Interviewer: The target is the thiol:disulfide interchange protein DsbD N-terminal domain-containing protein from Rhodanobacter.

Target sequence: MRRWVLALALLSPFAASAADVLDARDAFRLVGATRIDNGLVLTWAVAPGYAVYRDRIRVTAKLPGMVAGTPFLPEGTVAPDGLGGFAEEYLAPFTMRIPVAPVATGHVSVSIQGCHLLEPQVCFPPLTIDVPAEGMQAGFSPRG

Starting minibinder: EPQKLLIIRKRDGRRELVVSDADGRNPQVLARDLPHVADRGGFTIRDGYAYVVLRKDPDDPNSPPSAKRRYRIR

The predicted pose of the binder on its target:
Amino acid sequence: MRRWVLALALLSPFAASAADVLDARDAFRLVGATRIDNGLVLTWAVAPGYAVYRDRIRVTAKLPGMVAGTPFLPEGTVAPDGLGGFAEEYLAPFTMRIPVAPVATGHVSVSIQGCHLLEPQVCFPPLTIDVPAEGMQAGFSPRG
Amino acid sequence: EPQKLLIIRKRDGRRELVVSDADGRNPQVLARDLPHVADRGGFTIRDGYAYVVLRKDPDDPNSPPSAKRRYRIR
């Protein structure tokens, strides 16, 4: 009797799994990439309850010298890492700048890594996005 | 580095450490009845192992770190 009433909910548990956690591409979204004279300005959305690790952001390019220096990353939120040290995290949208040579062709690969901080706790592998040197137009939806 | 998810989930009121493929497939339970884990970089995957730092008080998610554990990923 009791179990039949639950069966009437045909929206039965869609795998009532830890699937309430977003995929990394949805949790950490590149929402803007703007070319400026000497770089790329990237804006990232970070879903509520998620964190991006500042120290795990990596930037590379195939063309030698295309990435002209260390990326500028704003201050994040510093929290104990549980290992006797600290992690600097982005808990909300943030903007970074990549120094880029004046060449307007090719791509920069940006790798970002984060976790879901709430139950269930999930740490993702790195997510890599290729960003055109000229930036991105409105409506771009990168898929790595 | 293998592309894996490392998950702390509740099952039957108990915390489990689980590793899966990046898409959530092929879950492997590495530990059951896990105390609270340090949640800010306190668990990672390295060299075929999942590493976790356990908290001193199993019922306090803010208690200080107490022990390190590692679990082989098959």

Designer: All structures here come from models, and all outcomes are predicted by scoring those structures, not measured.

Interviewer: What does Ile7Met do in the binder's first strand?

Designer: It ranks about level with the start, which remains the incumbent. Neither design has a dependable predicted placement on the target, so there are no contacts to compare.

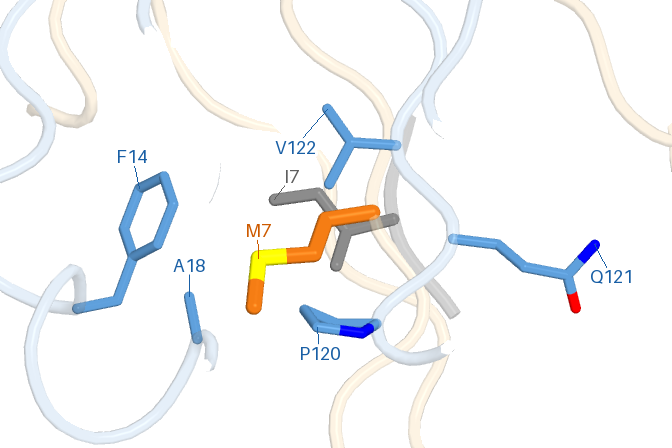
Ile7Met near target Ala18, Gln121 and Val122, with the old side chain gray, the new one orange and target residues blue. In every panel, a dashed line is a polar contact in that particular model; the text counts only contacts that most of the models share.

Interviewer: How about Ile7Tyr together with Phe43Ile, in the fourth strand?

Designer: That variant ranks better and becomes the incumbent. A defined binding position emerges, with binder Tyr7 against target Val122 and binder Ile43 against target Gln121, Val122 and Cys123. An aromatic ring and a compact hydrophobic side chain plausibly suit this largely nonpolar stretch, though neither edit can be credited alone.

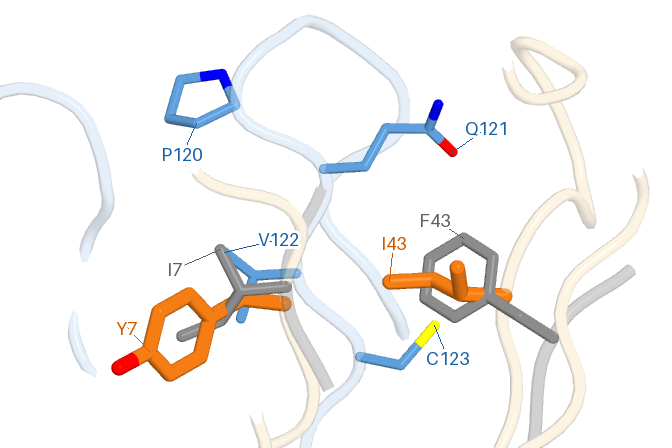
Phe43Ile and Ile7Tyr beside target Gln121, Val122 and Cys123.

Interviewer: What happens with Arg40Trp, in a binder loop?

Designer: It scores far below the incumbent. Arg40 forms a salt bridge with target Glu89, whereas with tryptophan the model cannot place the binder reliably. Losing the charge and adding a rigid, bulky ring could both contribute.

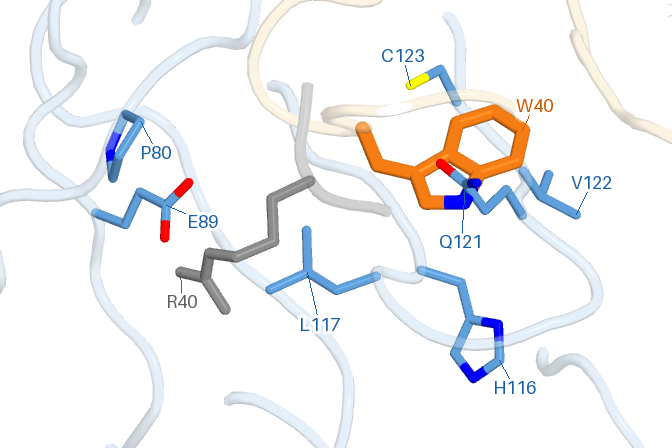
Arg40Trp laid onto the earlier design's pose, near target Glu89, Leu117 and Gln121.

Interviewer: And Arg46Phe, in the fourth strand?

Designer: It ranks far better and takes over as the incumbent. The binder's arginine sits close to target Arg56, positive beside positive. Phenylalanine instead rests against Arg56 and target Leu83, probably replacing repulsion with favorable packing. Nearby, binder Gly41 gains a backbone hydrogen bond with target Gly82, while binder Thr44 gains a hydrogen bond to target Tyr53 and packing against Gly82.

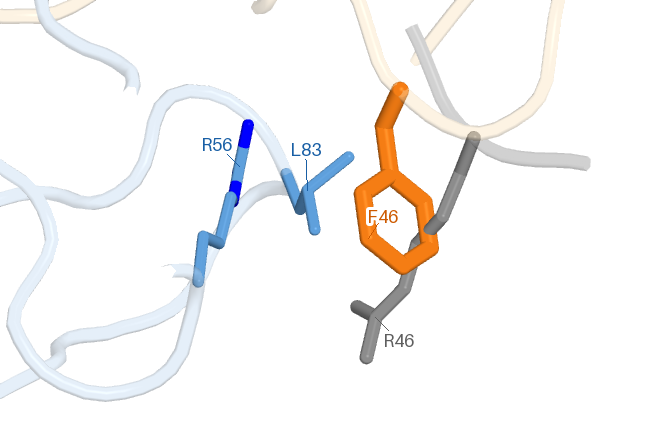
Arg46Phe beside target Arg56 and Leu83.

Interviewer: What about its neighbor, with Ile45Arg?

Designer: The ranking is essentially unchanged, so Ile45 stays. Arginine keeps the backbone hydrogen bond to target Arg56, drops the one to Gln113, and extends the packing from Cys123 to Phe124 and Pro125. Binder Leu6 also gains contact with Cys123. However, the new Gly41 and Thr44 hydrogen bonds disappear, as does a salt bridge from binder Lys10 to target Glu119. Gains and losses seem to cancel.

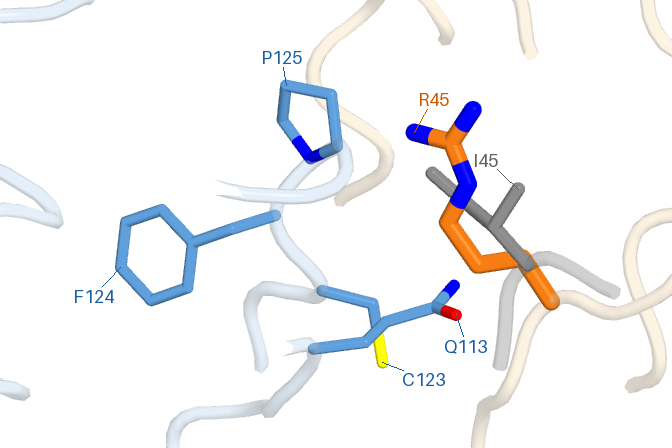
Ile45Arg with target Gln113, Cys123, Phe124 and Pro125.

Interviewer: How does Lys68Ser fare in the sixth strand?

Designer: It ranks far worse. Lysine hydrogen-bonds to the backbone of target Leu83, and with serine the complex has no convincing arrangement. Serine can donate a hydrogen bond too, but is probably too short to reach.

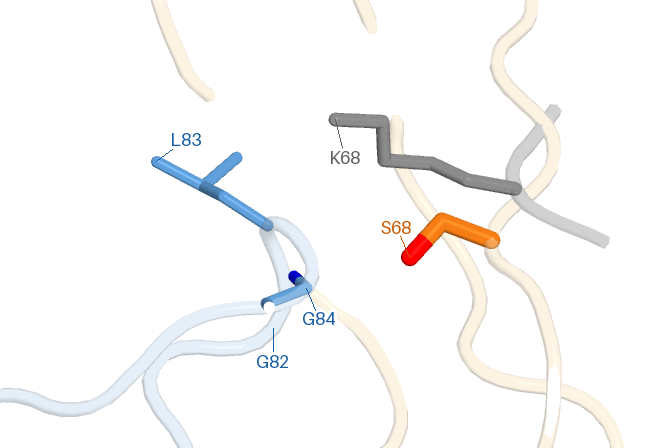
Lys68Ser near target Gly82, Leu83 and Gly84.

Interviewer: What comes of the loop edit Asp39Thr?

Designer: This variant scores far above the incumbent and replaces it. Asp39 has a backbone hydrogen bond to target Gln121, while Thr39 only brushes Leu117, Leu118 and Gln121, so direct contacts don't explain the gain. Removing a negative charge beside those leucines may help, or threonine may favor a more suitable loop shape.

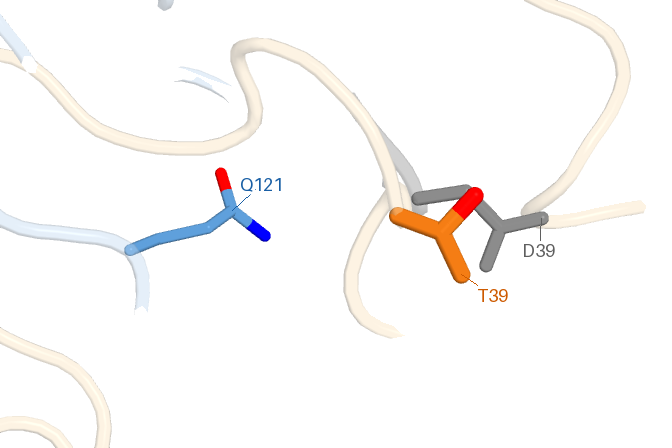
Asp39Thr beside target Gln121.

Interviewer: And Asn62Asp, in another binder loop?

Designer: It ranks worse. Asparagine just grazes target Phe86, and aspartate has no consistent contact with the target. The added charge may be unfavorable, but so faint a contact explains little.

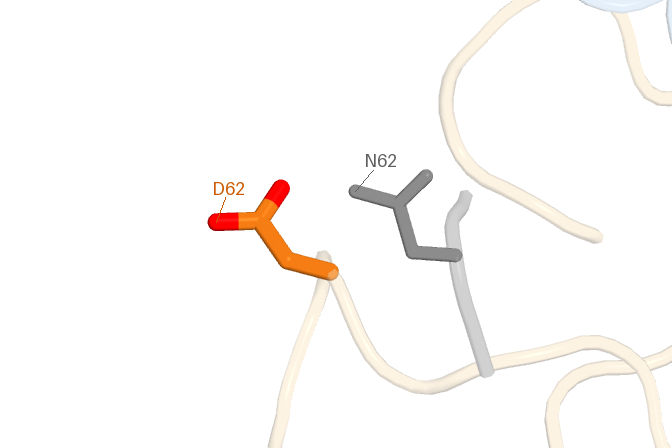
Asn62Asp with the old binder laid onto the new pose and no target residue close enough to be drawn.

Interviewer: What does Phe46Gln do?

Designer: It falls far below the incumbent. The ring's packing against target Arg56 and Leu83 shrinks to a glancing contact with Arg56. Binder Arg40 regains its salt bridge with target Glu89 but leaves Leu118, and binder Gly41 loses hydrogen bonds to target Leu117 and Gln121. Since glutamine is neutral, avoiding a positive charge seems insufficient here: the ring's packing probably matters too.

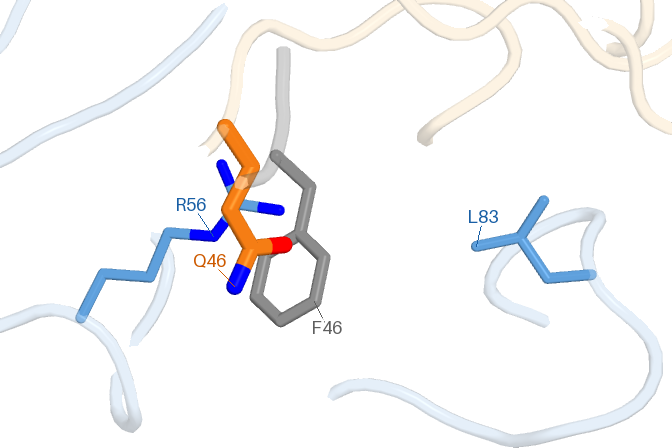
Phe46Gln beside target Arg56 and Leu83.

Interviewer: How does Gly41Asp fare with Ile43Val?

Designer: The pair ranks far worse, and the predicted binding position dissolves. Gly41 lies close enough for backbone hydrogen bonds with target Gly82, Leu117 and Gln121, so a charged side chain may not fit. Valine also offers less surface than isoleucine to target Gln121, Val122 and Cys123. Either edit could be responsible.

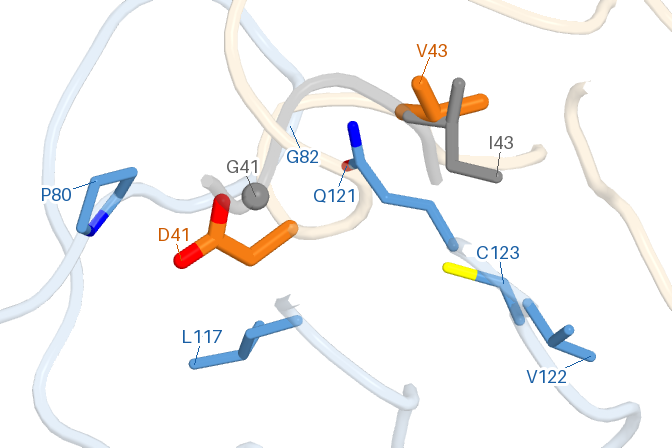
Gly41Asp and Ile43Val laid onto the earlier design's pose, near target Gly82, Leu117, Gln121 and Val122.

Interviewer: What about Gln3Glu and Leu5Val, at the binder's amino end?

Designer: Together they score far below the incumbent. Glu3 rests on target Pro125 just as glutamine does, but Val5 reaches only Phe124, where leucine also covers Val122. Binder Gly41 and Thr44 lose their hydrogen bonds to target Leu117 and Tyr53, respectively, and binder Val53 leaves target Leu83. The shorter side chain is a plausible cause, though the new charge cannot be excluded.

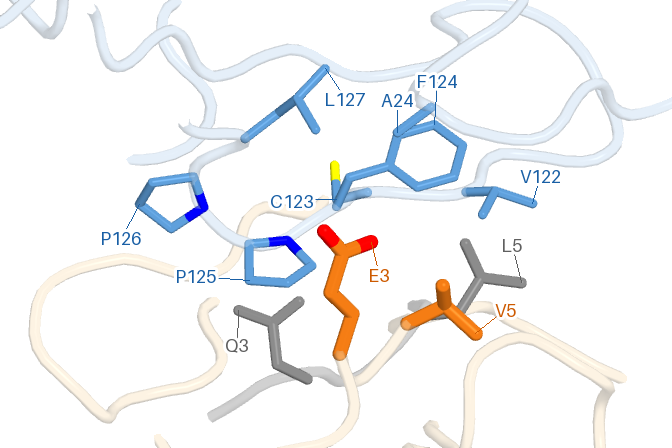
Leu5Val and Gln3Glu near target Val122, Phe124 and Pro125.

Interviewer: And Leu5Met with Tyr51Val, in the fifth strand?

Designer: This variant ranks far worse too. Methionine keeps target Val122 but loses Phe124, while Val51 still meets target Leu83, as tyrosine does. Binder Arg40 leaves target Leu118, and the hydrogen bonds from binder Gly41 to target Gly82 and binder Thr44 to target Tyr53 vanish. Leucine's shape may be what spans both Val122 and Phe124, but each replacement comes with a second edit.

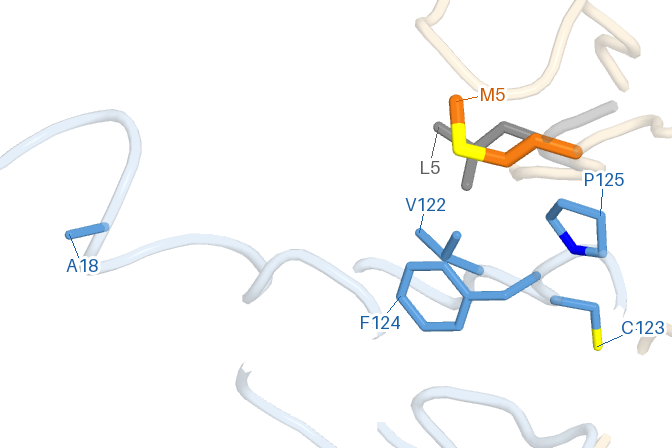
Leu5Met near target Val122 and Phe124.

Interviewer: What happens with Glu1Asp plus Tyr7Trp?

Designer: They score about even with the incumbent, which stays. The binder's first residue loses a faint contact with target Pro126. Trp7 keeps tyrosine's contact with target Val122 but not with Ala18. This suggests that either ring can serve and that the lost contacts are peripheral.

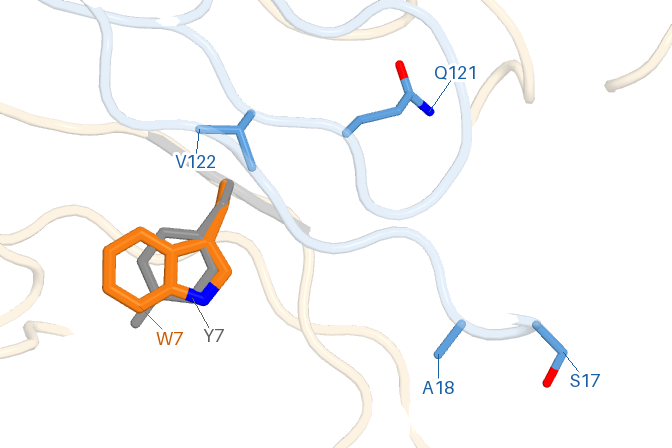
Tyr7Trp near target Ala18 and Val122.

Interviewer: How about Leu6Ile with Lys68Met?

Designer: That combination ranks far worse, with no trustworthy placement. Binder Leu6 pairs its backbone with target Cys123, and isoleucine's branching might disturb that. Lys68 both packs against target Leu83 and hydrogen-bonds to its backbone, and methionine lacks the amino group for that bond. The two effects cannot be separated here.

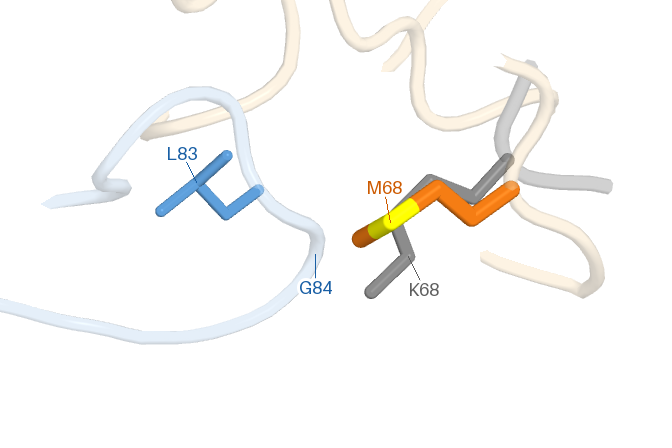
Lys68Met laid onto the earlier design's pose, near target Leu83 and Gly84.

Interviewer: What does Lys68Leu do alone?

Designer: It scores far below the incumbent, again leaving the binder's position uncertain. Leucine could supply nonpolar packing against target Leu83, but no side-chain hydrogen bond. Taken with serine and methionine, this suggests the position needs both lysine's reach and its hydrogen-bonding tip.

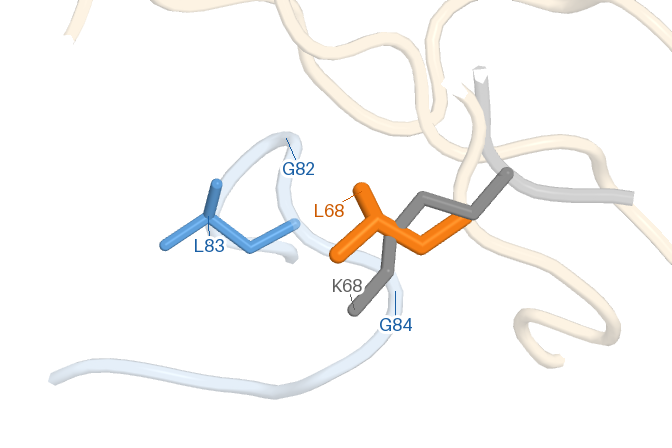
Lys68Leu laid onto the earlier design's pose, near target Gly82, Leu83 and Gly84.

Interviewer: And Val53Leu, in the binder's fifth strand?

Designer: Its rank hardly moves, and valine is retained. Valine covers target Gly82, Leu83 and Gly84, while leucine meets only the glycines. Binder Gly41 also loses its hydrogen bonds to target Gly82 and Gln121. A slightly larger hydrophobic residue appears tolerable, and those bonds are apparently not indispensable.

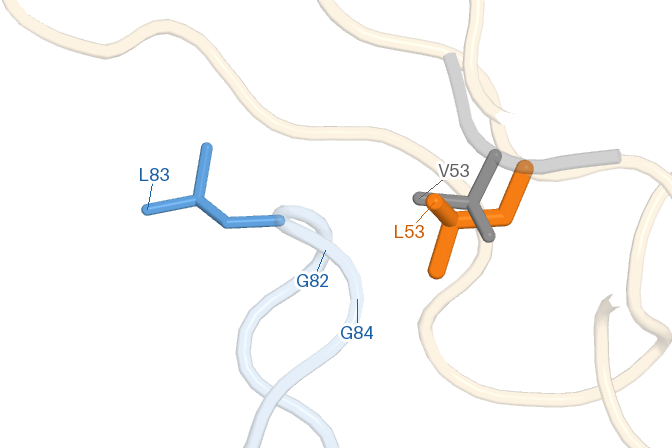
Val53Leu against target Gly82, Leu83 and Gly84.

Interviewer: What about Lys10Arg, in the first strand?

Designer: It ranks worse. Both residues form a salt bridge with target Glu119, and the contact that disappears is elsewhere, between binder Val53 and target Leu83. Arginine's larger tip might shift the binder, but the contacts give no clear explanation.

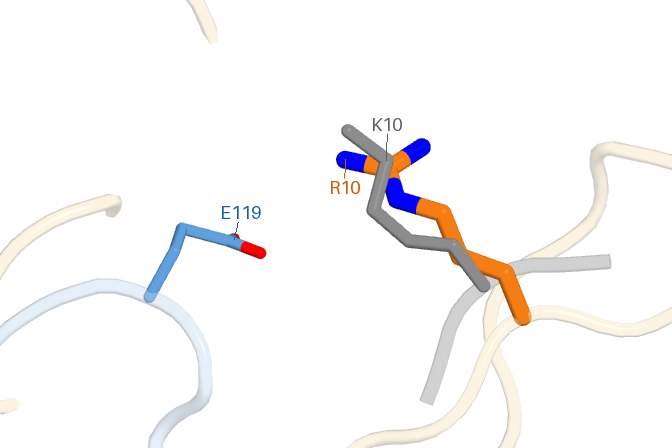
Lys10Arg beside target Glu119.

Interviewer: How do the loop edits Thr39Ala and Arg55Tyr fare?

Designer: The variant scores below the incumbent. Alanine skims target Leu117, Leu118 and Gln121 as threonine does, while Tyr55 loses arginine's light contact with target Gly84. Binder Gly41 also loses its hydrogen bond to Gln121. Threonine may support the loop's shape better, but the edit at 55 could equally account for the drop.

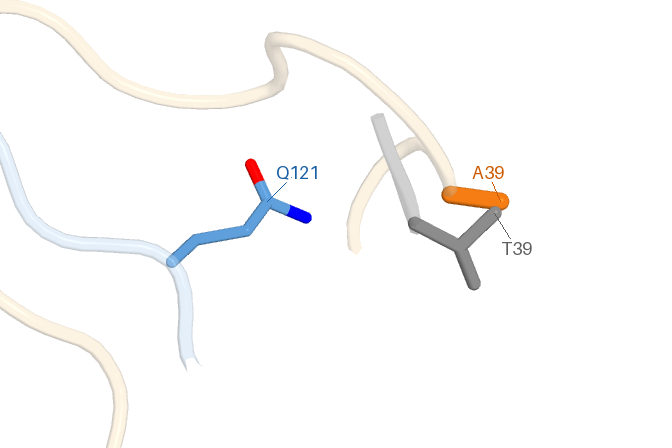
Thr39Ala beside target Gln121.

Interviewer: And Leu6Phe with Ile45Lys?

Designer: They rank far worse, and the model finds no dependable complex. In the incumbent, both positions bond through their backbones, Leu6 to target Cys123 and Ile45 to target Arg56 and Gln113. Arginine is tolerated at 45 in an earlier design, which casts some suspicion on the bulky ring at 6, but neither edit is isolated.

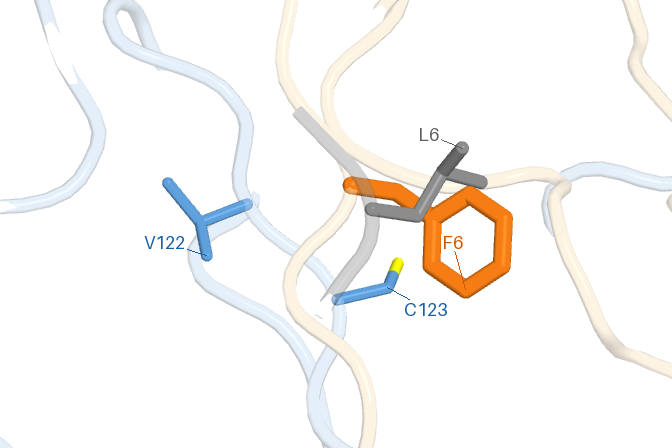
Leu6Phe laid onto the earlier design's pose, near target Val122 and Cys123.

Interviewer: Which design comes out best overall?

Designer: The one carrying Ile7Tyr, Asp39Thr, Phe43Ile and Arg46Phe. It ranks far better than the start and has a confidently predicted interface.

Final sequence: EPQKLLYIRKRDGRRELVVSDADGRNPQVLARDLPHVATRGGITIFDGYAYVVLRKDPDDPNSPPSAKRRYRIR

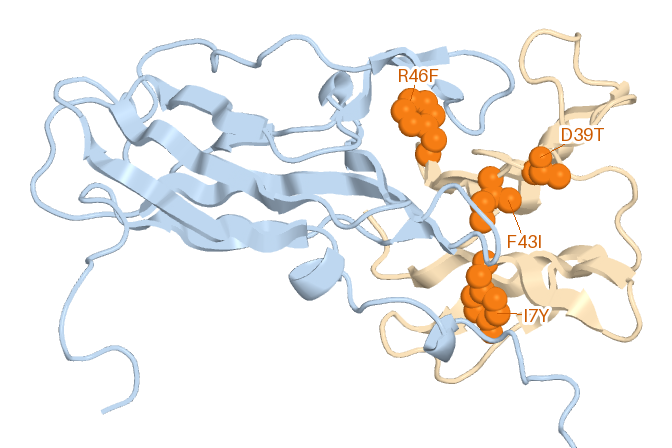
The whole final complex, with the target pale blue, the binder pale orange and side chains that differ from the start as orange spheres.

Interviewer: What does this target want from a binder?

Designer: The predictions favor a strand that pairs with the target's backbone, binder Leu6 with Cys123 and binder Ile8 with Gln121. Around target Val122 and Phe124 they favor hydrophobic cover: leucine at binder position 5, an aromatic ring at 7 and isoleucine at 43. Binder Lys10 and Arg15 supply positive charges for target Glu119.

Around target Leu83, they favor phenylalanine at binder position 46, which also meets target Arg56, and lysine at 68 to reach the target's backbone, with Tyr51 and valine or leucine at 53 packing nearby. The binder loop beside target Leu117 and Leu118 does best with threonine at 39, arginine at 40 and glycine at 41, followed in the next strand by Thr44, which hydrogen-bonds to target Tyr53 and Arg56.

The clearest things to avoid in these models are arginine or glutamine at 46, tryptophan at 40, aspartate at 39, and short or purely hydrophobic replacements for Lys68. Changes at 5, 6 and 41 also look risky, although that evidence comes only from paired edits.